Client: A tryptophan stands out near the start of my target, a sunflower protein of the leucine-rich repeat domain superfamily.

The target sequence is MTPPTWELPALATLNLCCVTFYDDCSDKCVGLFSNCANLKNLTLKNVTLVGLNEFVICHPGLSSLTLEDGSEHVNVVTPQLKNLVIKYCQRIHLISAPNLSSSHFEHHYYILDISADLPHLEKVDIRILNLDVDLANYHKMVPLLQRVHSVKFLTLNSEIIEVCWYLSLILSFDFHI

My starting minibinder is MSKAKVVIEFTIEDKTLTAERLEDGSFIVWFDNSKSYKKVKDFRDLMKVVAKFDKNEDFDFES

Modelled complex:
């Protein structure tokens, strides 16, 4: 499937499952959905881009984004995003989401890179399913946990809570739970 | 099964258009209120149907 610019101005919700984009253009799929002006909810599950290492989601009005089972490096620039769900993705770089209020991160290990300021973030749910795989990956979680520890609603699976306790003891790390 | 089928959902307000890709590269397309479906031969023809849906053209009376 060639990744054309989609011009669907009334579309509010788009769910793509198991779609492959074949890219022979130089634009790196930048703004693939930018002409879906009313798009509010986007779900990409098992979406592949052949020919490029990077996928950019840049949308001015998107309010909810779900990324699942992605094998690509995805850059996210979404100034109105309220809700973000990331499950089992290879590499997600959250560049700009100043209005983000709720997020859910689920994976077998740590995978998230956040450059954005998140001043309105209120709810964070983090689920890491195989915490015993590599203890060295836990130190990459420290910056994320430090950024989100003061949100109103923080949910962590029990394995993460045990690691946070150890990190508090070893690194003099303060969790307000 | 190591691969899930290709499914695309387009929603405007309370109406949803769903498309599923078949093995021959064609698509079956239906609305959430319809008991029937329409077959289109490729992605280009699917996007023509989606464009009509996006323009809020009435599909409830298609045969």
């Amino acid at each position: 499937m060639t990744p054309p610019t989609w011009e669907l101005p009334a579309l509010a919700t788009l769910n793509l499952c198991c779609v492959t984009f074949y890219d022979d253009c130089s634009d790196k799929c930048v703004g693939l959905f930018s002409n879906c002006a009313n798009l509010k909810n986007l779900t990409l599950k098992n979406v592949t881009l052949v020919g490029l290492n990077e996928f950019v989601i840049c949308h001015p009005g998107l309010s909810s984004l779900t990324l699942e089972d992605g094998s690509e490096h995805v850059n996210v620039v979404t100034p109105q995003l309220k809700n973000l769900v990331i499950k089992y993705c290879q590499r997600i770089h959250l560049i700009s989401a100043p209005n983000l209020s709720s997020s859910h991160f689920e994976h077998h290990y740590y995978i998230l890179d956040i450059s954005a300021d998140l001043p309105h973030l209120e709810k964070v749910d983090i689920r890491i399913l195989n915490l015993d795989v590599d203890l060295a990956n836990y130190h990459k979680m420290v910056p994320l946990l430090q950024r989100v520890h003061s949100v109103k609603f923080l949910t962590l699976n029990s394995e993460i809570i045990e690691v946070c306790w150890y990190l508090s003891l070893i690194l003099s790390f303060d969790f307000h739970i | 099964m190591s691969k899930a089928k290709v499914v695309i959902e387009f929603t405007i307000e309370d109406k949803t258009l769903t498309a599923e890709r078949l093995e021959d590269g064609s698509f079956i397309v239906w609305f959430d209120n319809s008991k029937s479906y329409k077959k289109v031969k490729d992605f280009r023809d699917l996007m023509k149907v989606v464009a009509k849906f996006d323009k809020n053209e009435d599909f409830d009376f298609e045969s």

How do they meet?

Consultant: Every structure and outcome here comes from prediction, and no binding has been measured. That tryptophan, the target's W6, lies in a loop leading to a strand that runs from A12 to C17. The binder's first strand pairs with that strand, while its helix covers the loop.

Client: Take the binder variant K5S/F10Y/T11N. K5 grazes the target's C17 and C18, F10 rests on its L11 and L14, and T11 pairs with its A12 and T13.

Consultant: Predicted binding is reduced, and no reliable complex emerges. Tyrosine's hydroxyl may sit poorly among leucines, but any of the substitutions could be responsible.

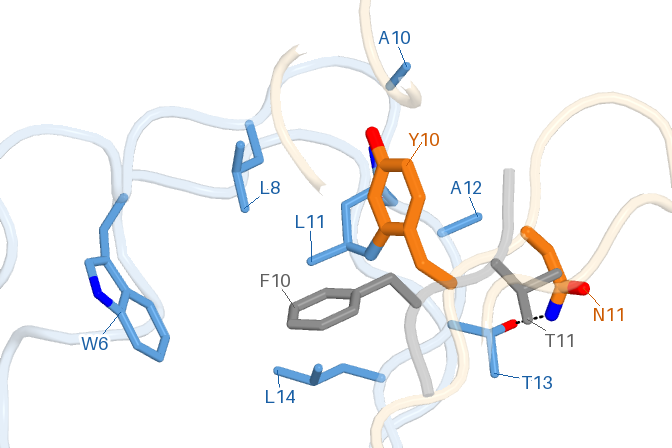
F10Y and T11N near the target's L11, T13 and L14, with old side chains gray, new ones orange and target residues blue. Dashes in these pictures mark polar contacts in a single prediction; the text goes by what most predictions agree on, which may be fewer bonds.

Client: What about R21Q/I28L, in the second and third strands? Neither residue keeps contact with the target.

Consultant: Predicted affinity is much higher, making this the incumbent, the design that later variants build on. Both positions stay off the interface, but the binder's F10 now reaches the target's W6. A subtle shift in the fold might account for that.

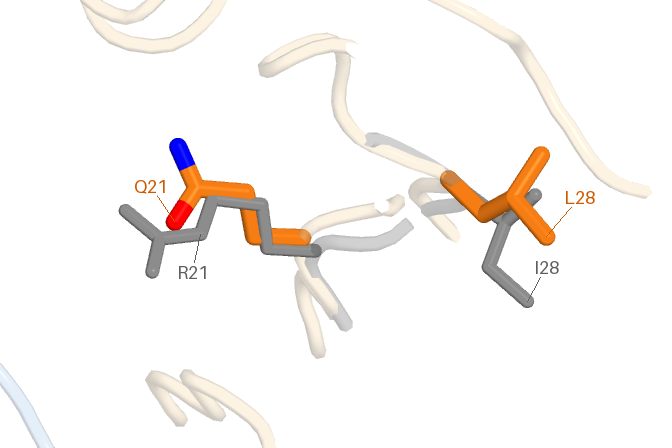
R21Q and I28L, with no target residue close enough to show.

Client: And E9S/F10M/D54I? E9 hydrogen-bonds to the target's N15, F10 touches its W6, L8, L11 and L14, and D54 bonds to its backbone at A10 and L11.

Consultant: Predicted binding is sharply reduced, with no dependable placement. The variant removes an aromatic ring and both carboxylates together, so their costs cannot be separated.

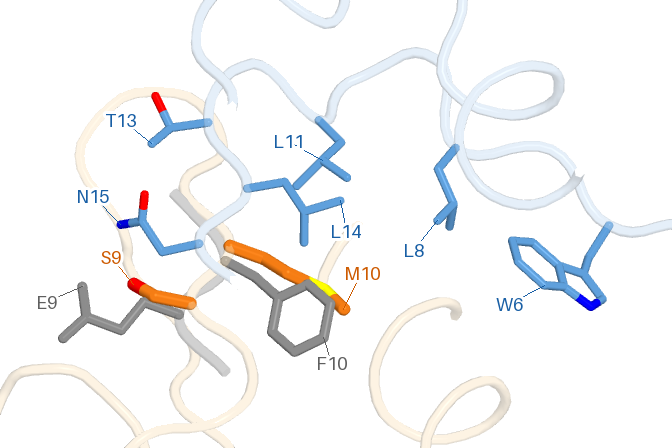
F10M and E9S beside the target's W6, L8, L11, L14 and N15.

Client: V7T/I8M/I12V changes the first strand. V7 pairs with the target's C17, I8 meets its L16 and V19, and I12 its A10 and L11.

Consultant: Predicted binding is improved, and all three substitutions join the incumbent. The binder's T7 keeps the pairing, M8 lies against the target's L16, and V12 retains the isoleucine's partners. Flexible methionine may fit better, though nothing isolates its contribution.

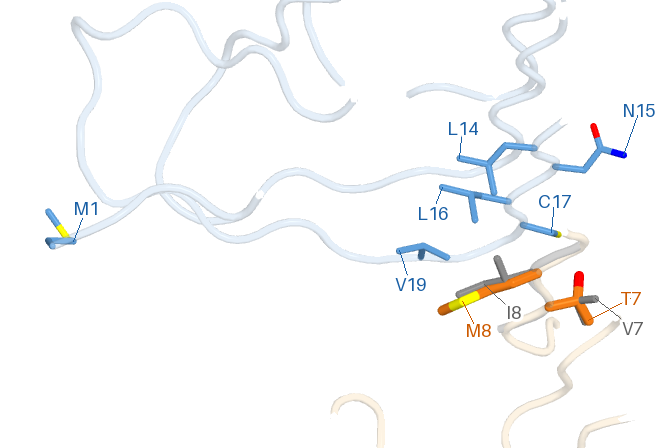
I8M and V7T near the target's L16, C17 and V19.

Client: How does T11I/K55S fare? T11 pairs with the target's A12 and T13, while K55 has no lasting contact.

Consultant: Predicted affinity is about the same, so the incumbent stays. Isoleucine preserves the backbone bonds and rests on the target's T13 as threonine does, suggesting the hydroxyl is dispensable.

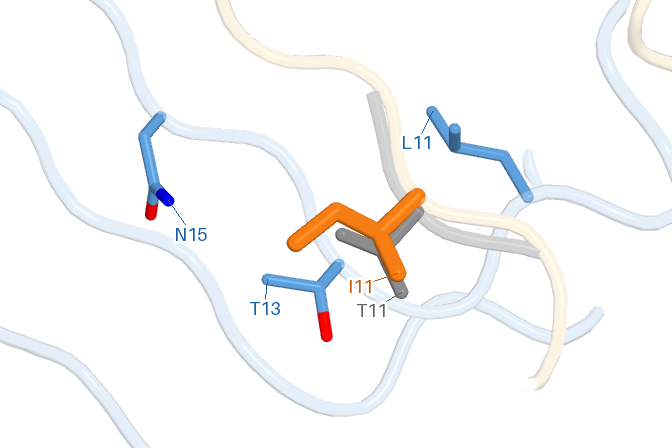
T11I beside the target's L11, T13 and N15.

Client: Consider V6A/A19V. The binder's V6 leans on the target's C18, and its A19 is off the interface.

Consultant: This leaves predicted binding unchanged. The new alanine touches the target's V19 instead, perhaps an even trade.

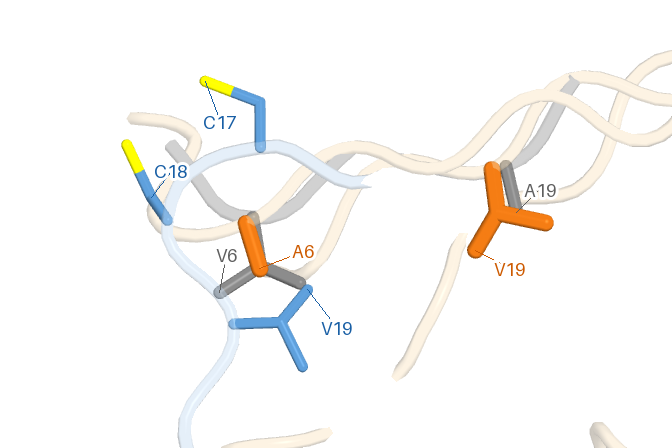
V6A and A19V, with the target's C17, C18 and V19.

Client: N56D/E62K alters charges at loop positions that have no steady partner on the target. Does that matter?

Consultant: Predicted affinity holds level. Neither new residue engages the target, which probably explains it.

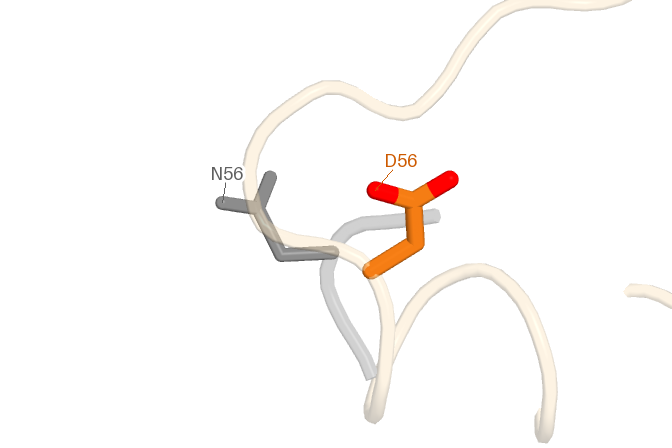
N56D, with no target residue in range.

Client: In E9L/F43I/V50T, E9 bonds to the target's N15, F43 covers its W6, and V50 meets its L8.

Consultant: Predicted affinity is lower. Leucine keeps the backbone pairing but cannot make the side-chain hydrogen bond. The binder's I43 and T50 keep their partners, though one is smaller and the other more polar than before. Any of these changes could outweigh the added contacts with the target's P4 and P9.

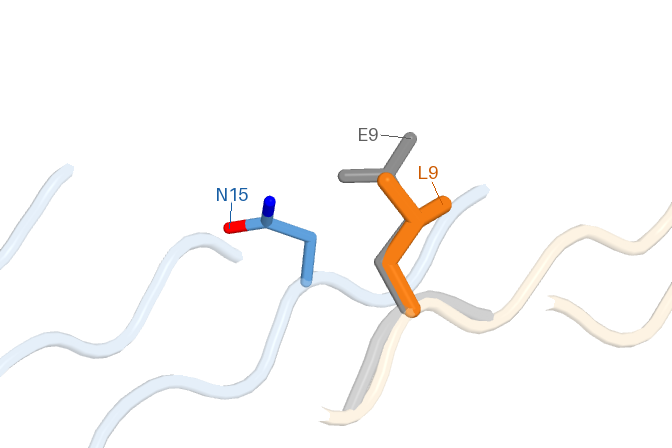
E9L next to the target's N15.

Client: What of K5I/K15R/A51K? K5 skims the target's C17 and C18, A51 skims its L8, and K15 makes no regular contact.

Consultant: Predicted binding is essentially unchanged. The binder's I5 stays peripheral and K51 only brushes the target's E7 and L8, apparently too lightly to matter.

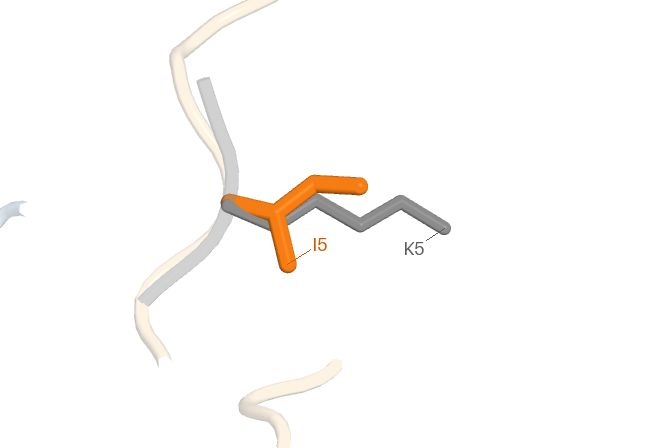
K5I, with no target residue near enough to draw.

Client: Now A4F/V12A/D54E. A4 touches the target's C18, V12 its A10 and L11, and D54 bonds to the backbone of that same pair.

Consultant: Here predicted binding is reduced. The binder's F4 keeps its contact, and E54 keeps the hydrogen bonds while adding the target's P9. Alanine at position 12 no longer reaches the target's L11, a plausible cost, although the longer acid may also contribute.

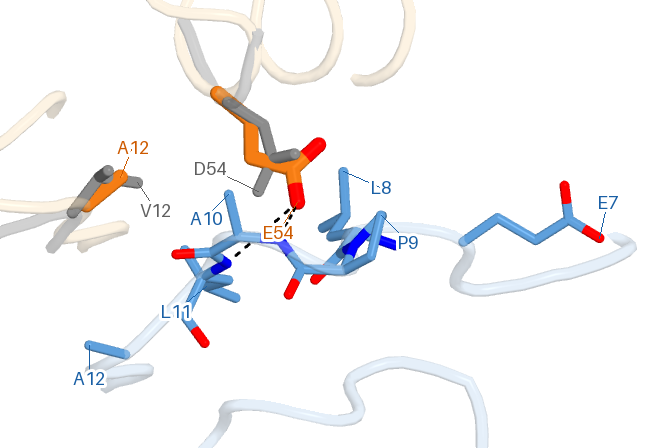
D54E and V12A around the target's L8, P9, A10 and L11.

Client: And M8A/V50F, where M8 lies against the target's L16 and V50 against its L8?

Consultant: The prediction is lower affinity. Both contacts become faint, and the binder's V12 loses the target's L11. Alanine is probably too short, while phenylalanine may be too bulky to settle in.

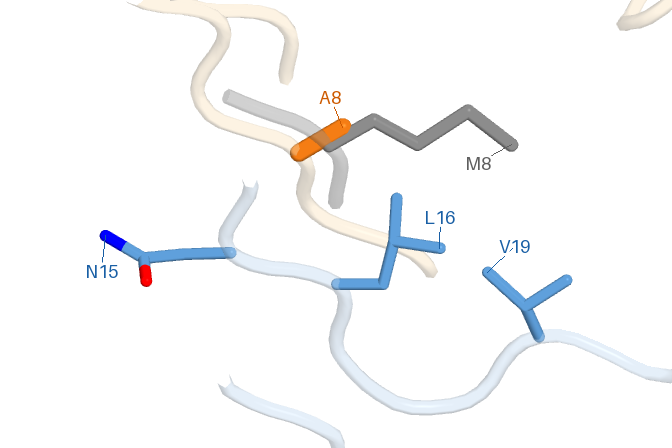
M8A near the target's N15, L16 and V19.

Client: Take A4S/T7V/T11I. A4 meets the target's C18, T7 pairs with its C17, and T11 with its A12 and T13.

Consultant: Predicted binding is unchanged, and those contacts all persist. Valine, threonine and isoleucine are beta-branched and suit strands, which may make them interchangeable in backbone pairing.

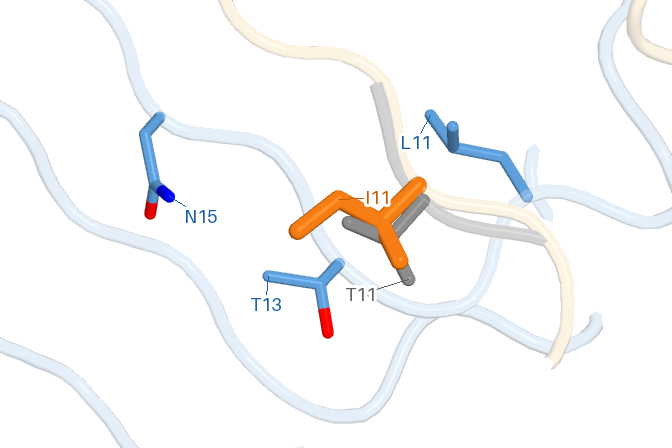
T11I alongside the target's L11, T13 and N15.

Client: F31L/F61L replaces phenylalanines in the third strand and a loop, neither in steady contact with the target.

Consultant: Predicted affinity is higher, and this becomes the incumbent. The leucines also stay off the interface, so contacts do not explain the gain.

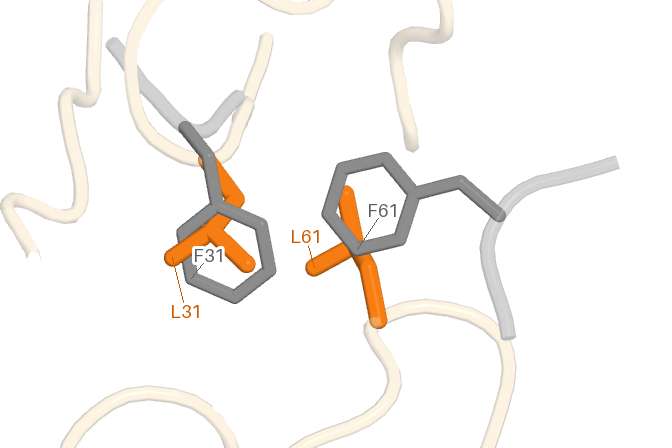
F31L and F61L, with no target residue nearby.

Client: What happens with K5I/F43M/D54P? K5 grazes the target's C17 and C18, F43 covers its P3 and W6, and D54 touches its L8 and bonds to its A10 and L11.

Consultant: Predicted binding is greatly reduced. The binder's I5 remains marginal and M43 touches the target's P4 and W6, but P54 loses hold entirely. Proline lacks the carboxylate and disrupts helices, so it is the likeliest cause, though not an isolated one.

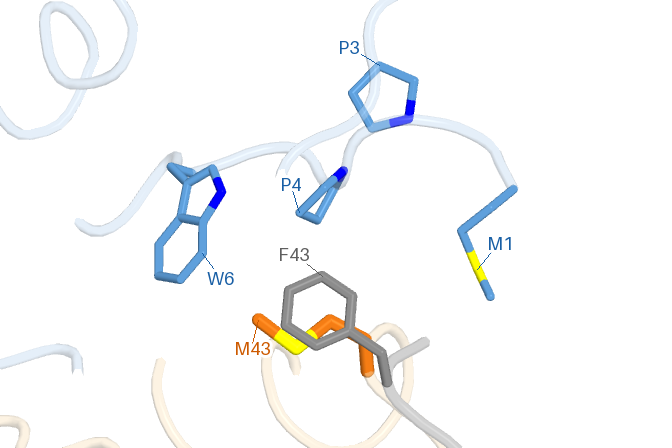
F43M near the target's M1, P3, P4 and W6.

Client: And K5V/V12M? K5 has those same light contacts, and V12 sits against the target's A10 and L11.

Consultant: Predicted affinity comes out lower. Valine at position 5 is as peripheral as lysine, while methionine keeps the target's A10 but loses L11. Together with the alanine variant, this suggests position 12 prefers a branched side chain.

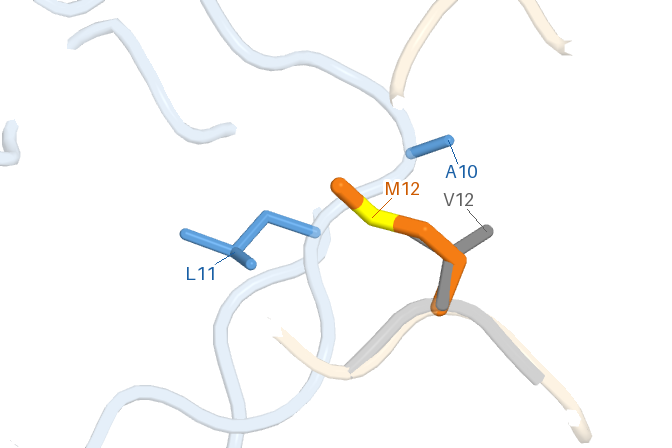
V12M beside the target's A10 and L11.

Client: K5I/V6A combines substitutions seen earlier. K5 brushes the target's C17 and C18, and V6 rests on its C18.

Consultant: Predicted binding is again unchanged. The binder's A6 shifts to the target's V19 while its A4 picks up C18, so this edge seems adaptable.

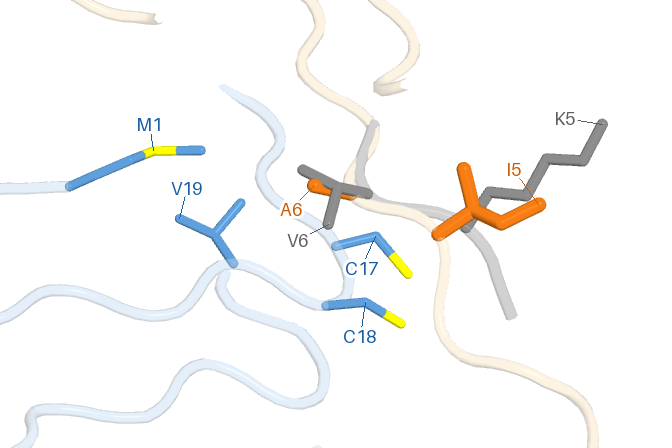
V6A and K5I near the target's C17, C18 and V19.

Client: E9D/D54E swaps the acids. E9 bonds to the target's N15, and D54 to its backbone at A10 and L11.

Consultant: Predicted binding is reduced. The binder's E54 retains its bonds, but D9 keeps only the backbone one, probably because aspartate is too short. D54E also appears in an earlier variant with lower predicted affinity, so it may share the cost.

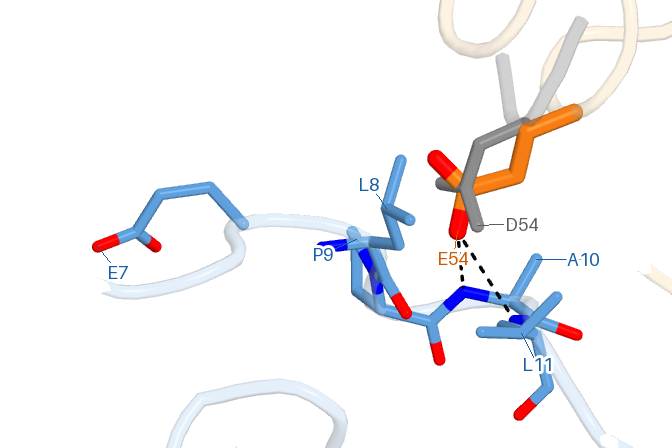
D54E beside the target's L8, P9, A10 and L11.

Client: What about F10Y/F27Y? F10 nestles among the target's W6, L8, L11 and L14, while F27 is off the interface.

Consultant: Predicted affinity is far lower, and no trustworthy complex forms. Burying a hydroxyl in that nonpolar cluster is likely costly, although F27Y could disturb the binder's own fold. Every variant that replaces F10 loses its placement, but each carries other substitutions.

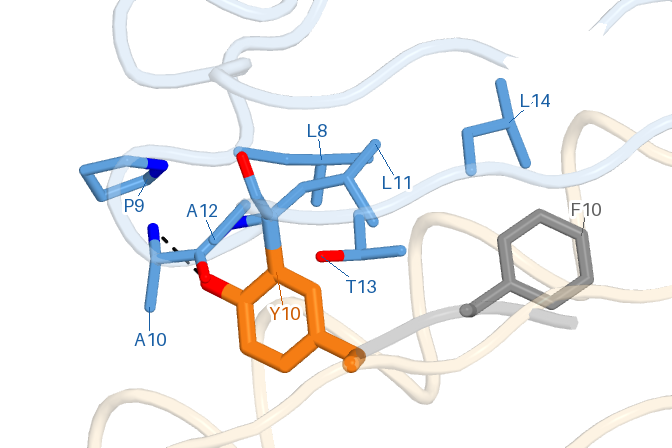
F10Y among the target's L8, L11 and L14.

Client: Which design is best overall?

Consultant: The incumbent carrying V7T/I8M/I12V/R21Q/I28L/F31L/F61L. Its predicted binding is greatly improved over the start, and its modelled interface is confident.

Its sequence is MSKAKVTMEFTVEDKTLTAEQLEDGSFLVWLDNSKSYKKVKDFRDLMKVVAKFDKNEDFDLES

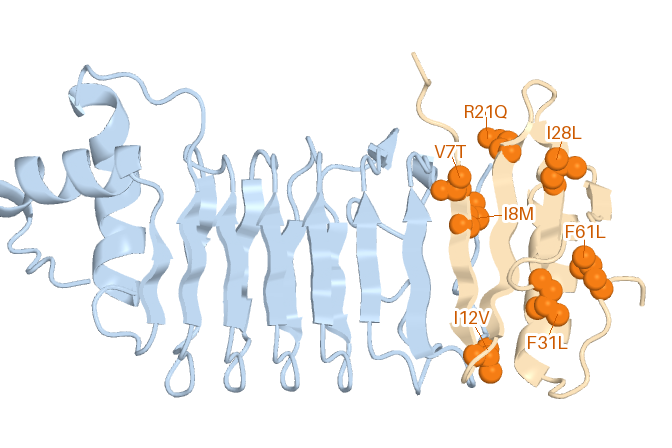
The whole final complex, with the target pale blue, the binder pale orange and side chains that differ from the start as orange spheres.

Client: So what does this target want from a binder?

Consultant: The predictions favor a strand whose positions 7, 9 and 11 pair with the target's backbone from A12 to C17. Beta-branched residues serve at 7 and 11, and glutamate at 9 reaches the target's N15. Between them, the binder needs nonpolar side chains: methionine at 8 for the target's L16, phenylalanine at 10 for its W6 and neighboring leucines, and valine or isoleucine at 12 for its A10 and L11.

On the binder's helix, the predictions favor F43 and M47 over the target's W6, a compact V50 against its L8, and D54 bonding to its loop backbone. Binder positions 4 to 6 are fairly tolerant, and substitutions away from the interface can help.

Since the substitutions come in groups, the warnings are inferences: avoid replacing the binder's F10 or E9, shrinking position 8, enlarging position 50, putting alanine or methionine at 12, or removing the carboxylate at 54.